# Two Helices on a Winged Helix-Turn-Helix Domain: Reading a Minibinder Edit by Edit

The target was a winged helix-turn-helix domain-containing protein from Gammaproteobacteria, a fold best known for binding DNA. The binder was a 77-residue helical minibinder.

Target sequence: LTRHEFRLLQCLLAQPERVFSREQLLDAMGVAADAGYERSIDSHIKSVRAKLRVVAADAEPIQTHRGLGYRFSPGHSRCR

Starting binder sequence: SERVRRIYRKYIKKVVRVMDEIENSSKEEARKILRDALKVFKKKIEEFEEQGDEELVRYMKNLYAVLLVLYNDFENQ

Backbone model:
């Protein structure tokens, strides 16, 4: 995990089941909220998901809530 | 289900604590912390499997995956 990926995951895990907006995640990570960094949140989520799938193919504990943000839900798995 | 939620919240807190500790540790200390945490979580997964707690096993495996991803960062450096 990169430093940003680590902090992103740390934020999500600290408040499980909370839906974080991209701006809220940037604020929690200590990164200034601008257009470039907001798009990076989506890229970081994608990277973290990919790394989790390498070690656990059916794991998807990070949920996307379209229009709202992301949350950590440890019981969530990919259903086909 | 409420029992399962109480238990997994406990283990989520342990993962968060591990992340806080490794952030403030040297690479060598972080590797030891993560190795120890992996051992604890693996043992608990085995115990839950023996008890037939399939839901807890799924939750614990997702947390174990997080710990593995963290561990891989330090092992390959």
């Amino acid at each position: 995990l990169t430093r940003h990926e680590f902090r992103l995951l740390q934020c999500l895990l600290a408040q499980p089941e909370r839906v974080f907006s991209r701006e809220q995640l940037l604020d929690a990570m200590g990164v200034a909220a601008d257009a470039g960094y907001e798009r990076s949140i989506d890229s970081h989520i994608k990277s973290v998901r990919a790394k989790l799938r390498v070690v656990a193919a059916d794991a998807e504990p990070i949920q996307t809530h379209r229009g709202l943000g992301y949350r950590f839900s440890p019981g969530h798995s990919r259903c086909r | 289900s409420e029992r399962v939620r109480r238990i997994y919240r406990k283990y989520i807190k342990k993962v968060v604590r591990v992340m806080d500790e490794i952030e403030n540790s040297s690479k060598e200390e972080a590797r030891k912390i993560l190795r120890d945490a992996l051992k604890v979580f693996k043992k608990k997964i085995e115990e839950f499997e023996e008890q037939g707690d399939e839901e807890l096993v799924r939750y614990m495996k997702n947390l174990y995956a997080v710990l593995l991803v963290l561990y891989n960062d330090f092992e390959n450096q």

All structures and binding outcomes here are computed predictions; nothing was measured.

The site on the target combined a greasy patch with a polar rim. Target helix residues F6, L9, L13, L52 and V55, with F72 on a strand, supplied most of the nonpolar surface. Target R7 and Q10 offered charge and hydrogen bonding, and the loops around P16 and P74–G75 formed an edge with exposed backbone.

The binder met this site with helices 1 and 3. From helix 1, I12 and V16 reached target L13, M19 and I22 reached target F6, and E23 formed a salt bridge with target R7. From helix 3, L63 and V66 covered target F72, L68 and V69 lay against target V55, and R58 and N62 hydrogen-bonded to the backbone of the target's P74–G75 loop.

Each variant below was compared with the working design, meaning the best design up to that point. Its edits were kept only if the variant was predicted to bind better; otherwise the working design stayed as it was.

## Y8M and Y59I

Two tyrosines became aliphatic-type side chains: Y8M on helix 1 and Y59I on helix 3. The variant was a better predicted binder, and both edits entered the working design.

Y8 had hydrogen-bonded to target E17 and rested on target P74; M8 kept only the proline contact. I59 still touched target P74 and G75, as Y59 had. Binder N62 gained a hydrogen bond to the backbone of target E60. Flexible or compact nonpolar side chains probably suit this proline-containing edge, though the two edits were not separated.

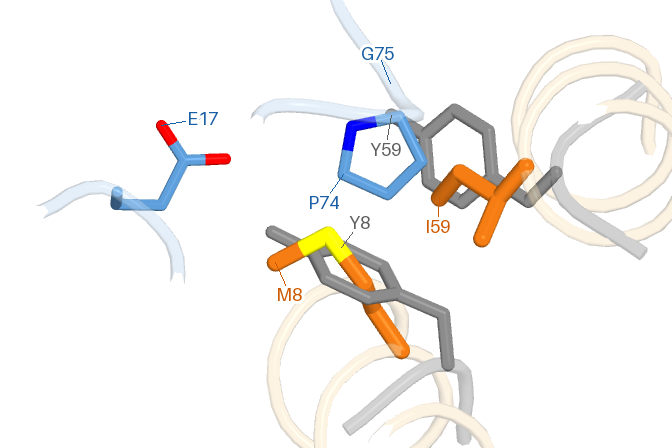
Y8M and Y59I, with the old side chains in gray, the new ones in orange, and target residues E17, P74 and G75 in blue. Here and below, any dashes link polar atoms that lie close in one sampled model; only those that persist from model to model count as bonds in the text.

## I59F and A65G

This variant placed a phenylalanine at position 59 and a glycine at position 65, both on helix 3. It was a much poorer predicted binder, so I59 and A65 remained.

F59 kept target P74 but lost G75. G65, like A65, only grazed target L52 and V55. On helix 1, M8 and I12 both lost their contact with target P74, and I12 also lost F72. That wider loosening may explain part of the drop, but the contacts cannot divide the blame between the edits.

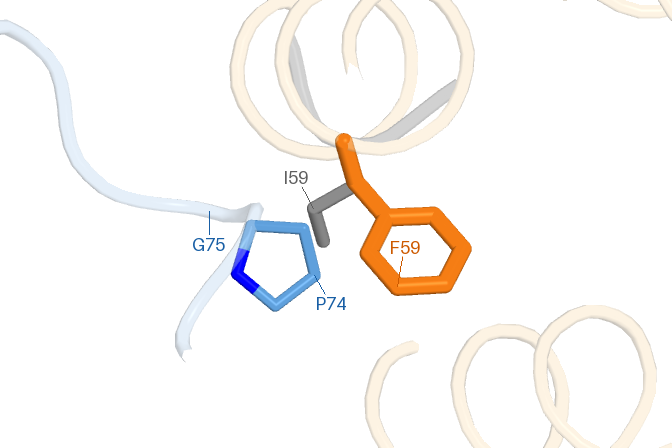
I59F beside target residues P74 and G75.

## E23L, N62S and L68P

Here a charged residue became greasy (E23L), an asparagine became a smaller polar residue (N62S), and a helix 3 leucine became proline (L68P). Predicted affinity decreased sharply, and none of the three was kept.

In the working design, E23 paired with target R7, hydrogen-bonded to target Q10 and touched F6; L23 kept only F6. S62 lost the hydrogen bonds to the backbone of target E60 and P74. P68 still met target V55, but proline generally disrupts a helix. Any of these losses could have contributed, and the variant does not rank them.

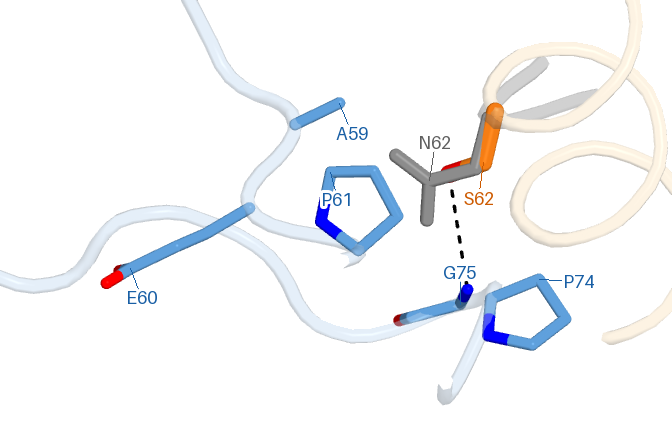
N62S beside target residues A59, E60, P61, P74 and G75.

## R58M and N62L

Two polar residues at the loop edge turned nonpolar: R58M and N62L, both on helix 3. The variant was expected to be a weaker binder, and the working design kept R58 and N62.

R58 had hydrogen-bonded to the backbone of target G75 and touched S77; M58 merely lay against G75. L62 gained contact with target A59 and held on to P61 and P74, but the hydrogen bonds to the backbone of E60 and P74 were gone. Added greasy contact apparently did not repay the lost polar ones.

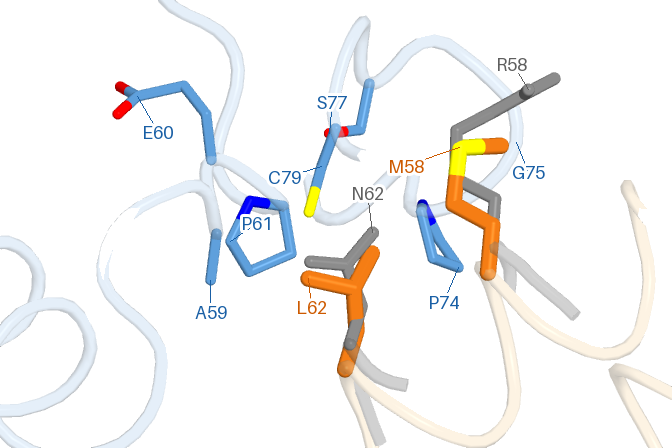
R58M and N62L beside target residues A59, E60, P61, P74, G75, S77 and C79.

## D20Q, I59F and L68V

This variant combined D20Q on helix 1 with I59F and L68V on helix 3. It was a poorer predicted binder, and the working design went on unchanged.

D20 had hydrogen-bonded to target Q10, which Q20 only brushed. F59 kept both target P74 and G75 this time, and V68 still reached V55. Elsewhere, M8 lost target P74 and N62 lost its hydrogen bond to the backbone of E60. The missing hydrogen bonds are a plausible cause, but no single edit can be held responsible.

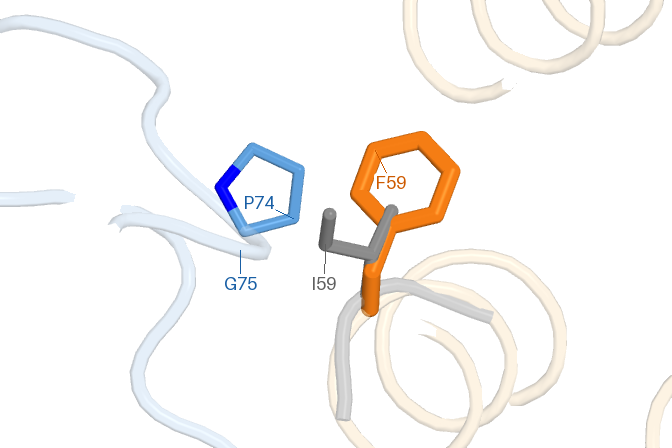
I59F beside target residues P74 and G75.

## I22D and A65L

One edit put a charge on helix 1 (I22D), and the other enlarged a small residue on helix 3 (A65L). Predicted affinity fell steeply, and both edits were dropped.

I22 had sat against target F6, while D22 scarcely met it. L65 gained firm contact with target L52, V55 and A56, where A65 had made only light ones. An acid facing an aromatic ring is a poor match, which probably hurt, though the bulkier L65 may have cost something too.

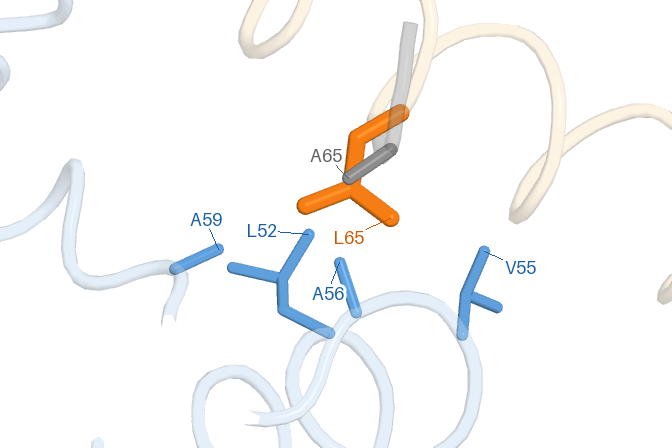
A65L beside target residues L52, V55, A56 and A59.

## E55S and I59T

Both edits were on helix 3: E55S, at a position with no steady target contact, and I59T, at the loop edge. Predicted affinity was essentially unchanged, so the working design was not replaced.

S55 made only slight contact with target G75. T59 kept target P74 but gave up G75. Threonine is smaller and more polar than isoleucine, so this edge seemingly does not demand a fully greasy side chain.

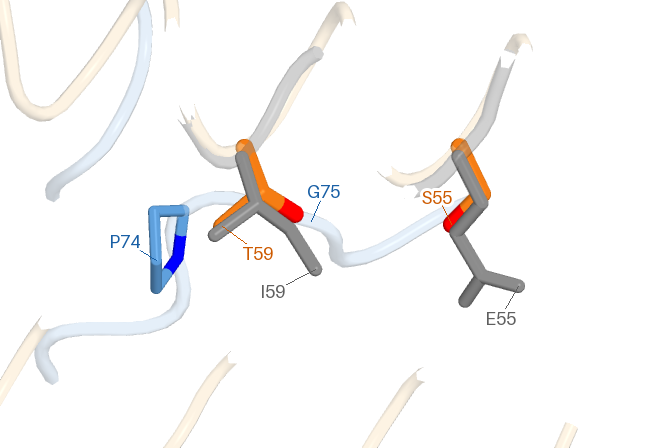
E55S and I59T beside target residues P74 and G75.

## E23V and R58S

Here two charged residues became small uncharged ones: E23V on helix 1 and R58S on helix 3. The variant was a poorer predicted binder, and E23 and R58 stayed in the working design.

V23 still touched target F6 but lost the salt bridge with target R7 and the hydrogen bond to Q10. S58 only skimmed target P74, without R58's hydrogen bond to the backbone of G75. Leaving target R7 without its acidic partner is a likely penalty, though the two edits came together.

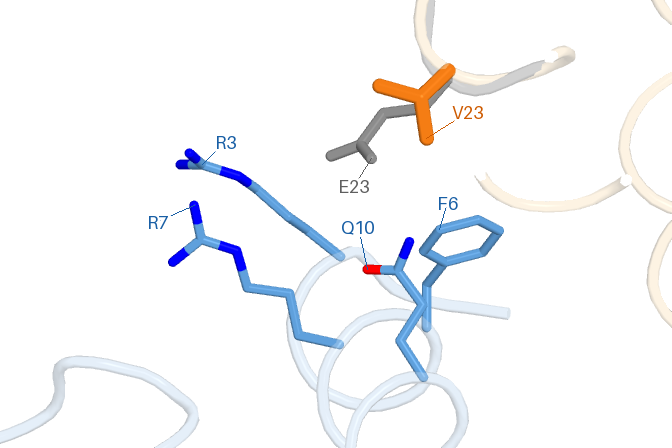
E23V beside target residues R3, F6, R7 and Q10.

## V15I and R58Y

V15I slightly enlarged a helix 1 residue, while R58Y replaced arginine with an aromatic on helix 3. The variant was predicted to bind about as well as the working design, which therefore stood.

Residue 15 grazed target L13 before and after. Y58 lost the hydrogen bond to the backbone of target G75 but lightly touched D58, E60, P74 and H76. Tyrosine is large and partly polar, so several weak contacts may have offset the lost bond.

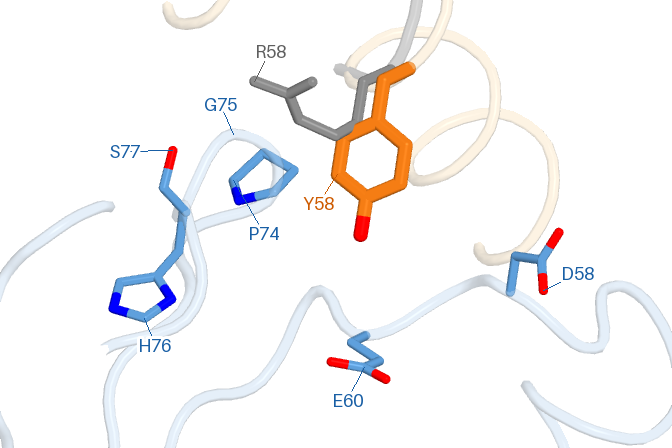
R58Y beside target residues D58, E60, P74, G75, H76 and S77.

## M8F

This single edit swapped a flexible side chain for an aromatic ring near the start of helix 1. Predicted affinity decreased, and the working design retained M8.

F8 touched more of the target than M8 had, adding P16 and E17 to P74. Meanwhile, I12 lost target P74 and N62 lost its hydrogen bond to the backbone of E60. The rigid ring may have fitted only at its neighbors' expense. More contact at one position did not mean a better predicted complex.

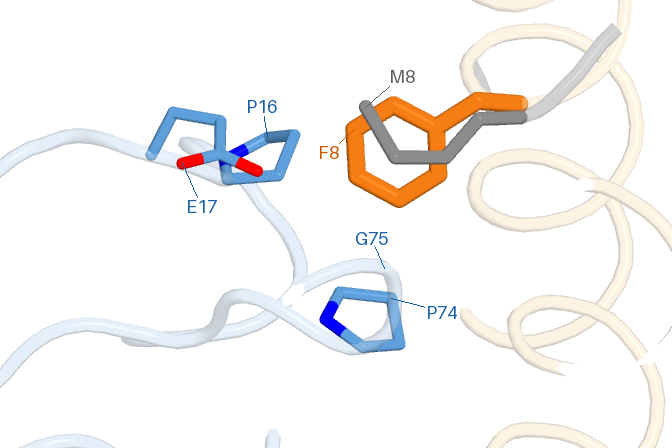
M8F beside target residues P16, E17, P74 and G75.

## I12L and V15M

Both helix 1 edits exchanged one nonpolar side chain for another: I12L and V15M. The variant was expected to be a weaker binder, and I12 and V15 were retained.

L12 held target L13, P16 and F72 but lost P74. M15 did no more than brush target L13, as V15 had. E23 also lost its hydrogen bond to target Q10. Since greasiness was preserved, side-chain shape may matter here, but the contacts explain the decline only partly.

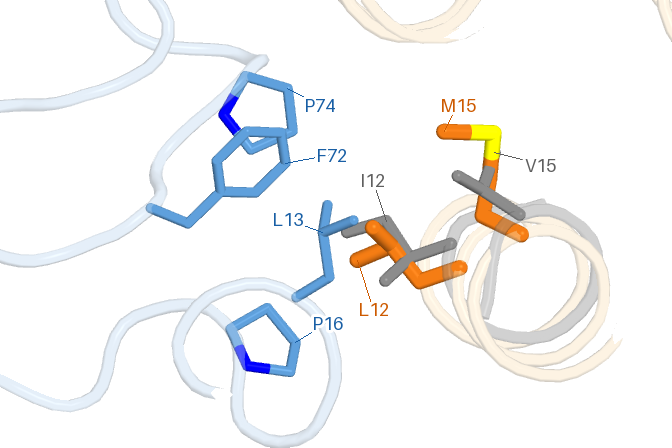
I12L and V15M beside target residues L13, P16, F72 and P74.

## L63V

This lone edit shortened a nonpolar side chain in the middle of helix 3. It made no real difference to predicted affinity, and L63 remained in the working design.

L63 had covered target F72; V63 touched P74 instead. Binder V66 picked up target L9, while N62 lost its hydrogen bond to the backbone of E60. The gains and losses may have roughly cancelled, with valine still greasy enough for this surface.

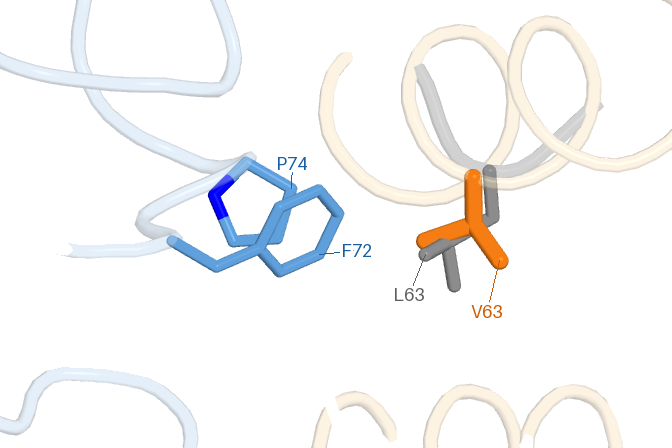
L63V beside target residues F72 and P74.

## R58E, I59F and V66K

Three helix 3 edits came together: R58E reversed a charge, I59F added a ring, and V66K put a charge where a greasy residue had been. This was a much poorer predicted binder, and all three were discarded.

The prediction settled on no reliable placement for the binder, so the new side chains cannot be assigned contacts. In the working design, V66 had covered target F72. A lysine among nonpolar target residues is a plausible culprit, but the other edits could have contributed.

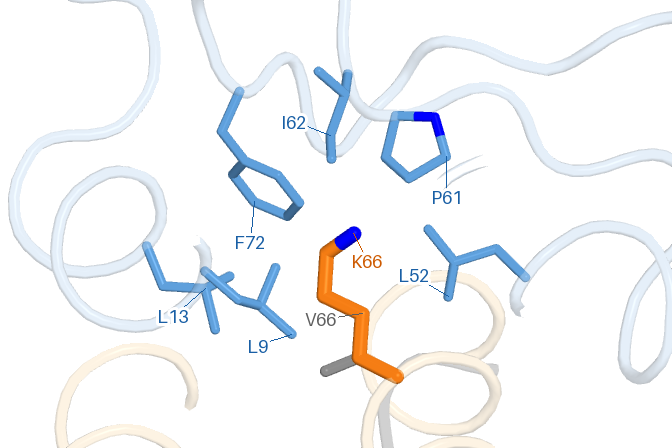
V66K beside target residues L9, L13, L52, P61, I62 and F72.

## D20Y, N62L and V66I

This variant made D20Y on helix 1 and N62L and V66I on helix 3. Its predicted affinity was lower, so the working design did not change.

Y20 lost D20's hydrogen bond to target Q10. L62 touched target P61, F72 and P74 but could not replace N62's hydrogen bonds to the loop backbone. I66 kept F72 and added L13. As with R58M and N62L, extra greasy contact accompanied a poorer prediction, perhaps because polar partners went unmet.

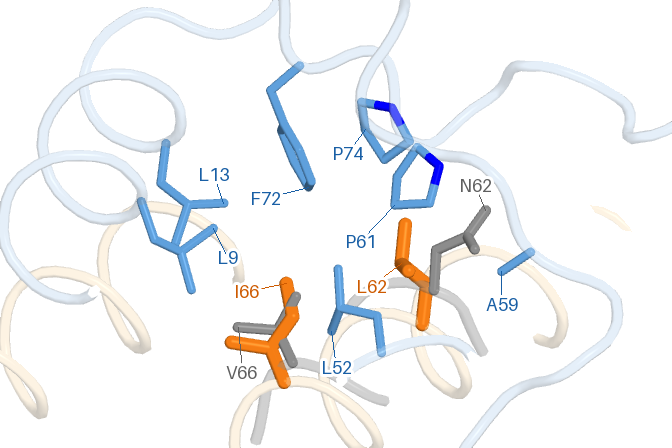
N62L and V66I beside target residues L9, L13, L52, A59, P61, F72 and P74.

## I12V, N62D and D73S

I12V trimmed a helix 1 side chain, N62D introduced an acid at the loop edge, and D73S removed one near the end of helix 3. The variant was a better predicted binder, and all three edits joined the working design.

V12 kept target L13 and P16 but lost F72 and P74. D62 stayed against P61 and P74 and hydrogen-bonded to the backbone of target G75, in place of N62's bonds to E60 and P74. S73 kept the hydrogen bond to the backbone of L1. Smaller side chains that preserve key polar contacts may suit this edge, but the gain belongs to the set.

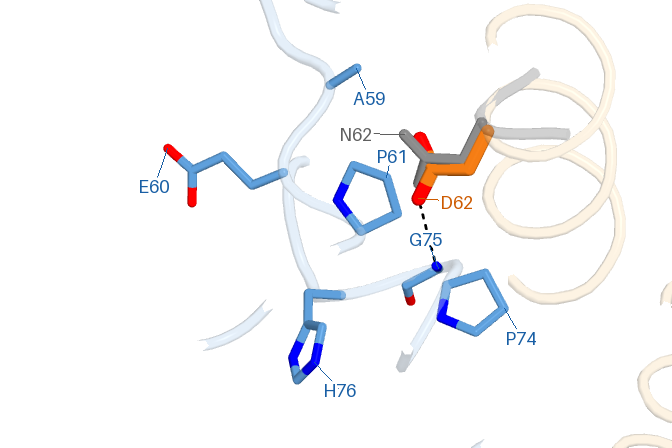
N62D beside target residues A59, E60, P61, P74, G75 and H76.

## R9Y, V12T and R58Q

Two helix 1 edits, R9Y and V12T, accompanied R58Q on helix 3. The variant matched the working design in predicted affinity, so none was adopted.

Y9 touched target P16, as R9 had. T12 kept target L13 and P16 and regained F72. Q58 lay against target G75 without R58's hydrogen bond to its backbone. Threonine is close to valine in size, which may be why position 12 accepted it.

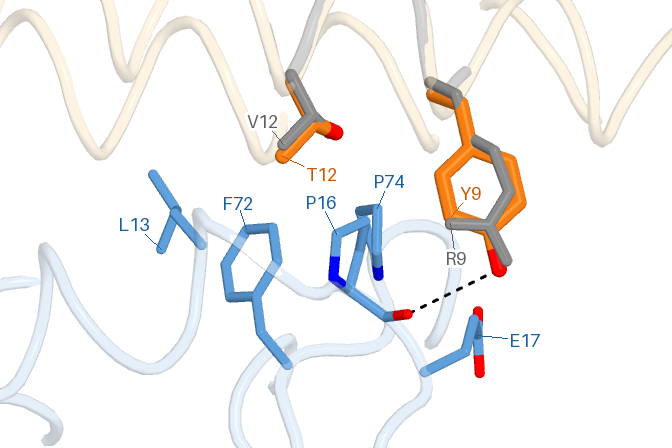
R9Y and V12T beside target residues L13, P16, E17, F72 and P74.

## E23D and A65G

E23D shortened an acid on helix 1, and A65G removed a methyl group on helix 3. Predicted affinity held steady, and the working design kept E23 and A65.

D23 preserved the salt bridge with target R7 and the contact with F6, losing only the hydrogen bond to Q10. G65 still grazed target L52 and V55. Keeping the negative charge opposite R7 probably mattered more than the acid's exact length.

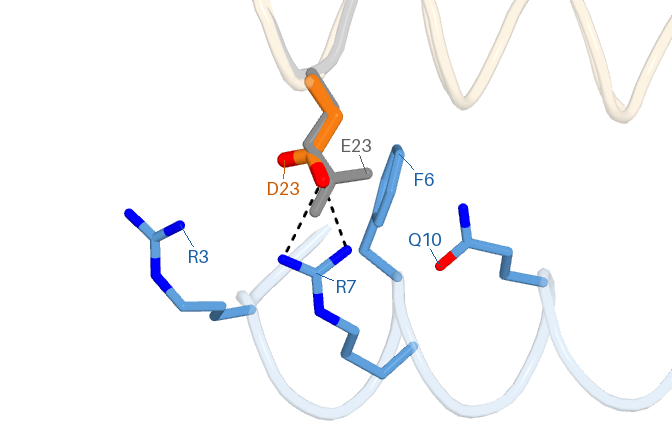
E23D beside target residues R3, F6, R7 and Q10.

## F74V

This single edit replaced an aromatic residue near the end of helix 3 with a smaller aliphatic one. Predicted affinity increased, and V74 entered the working design.

Neither F74 nor V74 had a steady contact with the target, so the interface does not explain the gain. An effect within the binder itself is possible, but these contacts cannot show it.

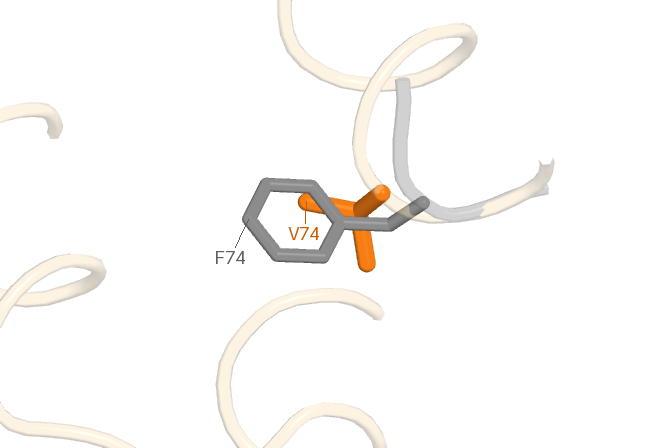
F74V, with no target residue close enough to be drawn.

## The final design

The last working design was the best overall. It carried Y8M, I12V, Y59I, N62D, D73S and F74V, and was a far better predicted binder than the starting design.

Final binder sequence: SERVRRIMRKYVKKVVRVMDEIENSSKEEARKILRDALKVFKKKIEEFEEQGDEELVRIMKDLYAVLLVLYNSVENQ

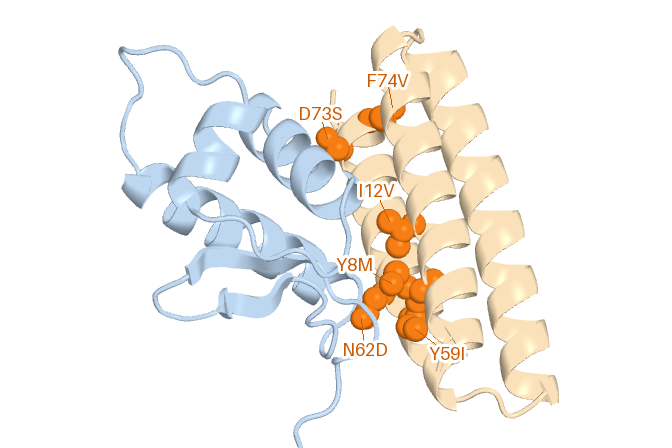
The whole final complex, with the target in pale blue, the binder in pale orange, and side chains that differ from the start as orange spheres.

## What this target wants from a binder

The predictions favor a nonpolar core spanning both helices. V12 and V16 met target L13, M19 and I22 met F6, L63 and V66 met F72, and L68 and V69 lay along the target helix containing L52 and V55. Moderate changes within this core could be tolerated: L63V alone was neutral, as was V12T in company. Charge is best avoided there, since I22D and V66K both appeared in much poorer variants, though never alone.

Position 23 favors an acid opposite target R7. Aspartate was tolerated, while leucine and valine appeared only in poorer variants. D20 is also worth keeping for its hydrogen bond to target Q10, though its replacements were never isolated.

At the P74–G75 loop, position 62 favors a polar residue that hydrogen-bonds to the target's backbone. Aspartate was in an improved set, while leucine twice accompanied a decline. Serine also fared badly, so polarity alone may not suffice. Position 58 was more forgiving: arginine made a useful hydrogen bond, yet tyrosine and glutamine were neutral in company.

Methionine is the safer choice over phenylalanine at position 8, the clearest side-chain comparison at this edge. Position 59 accepted isoleucine or threonine; phenylalanine appeared only in poorer variants, always with other edits. Finally, F74V is a reminder to look beyond the interface: a residue without a steady target contact can still change the prediction.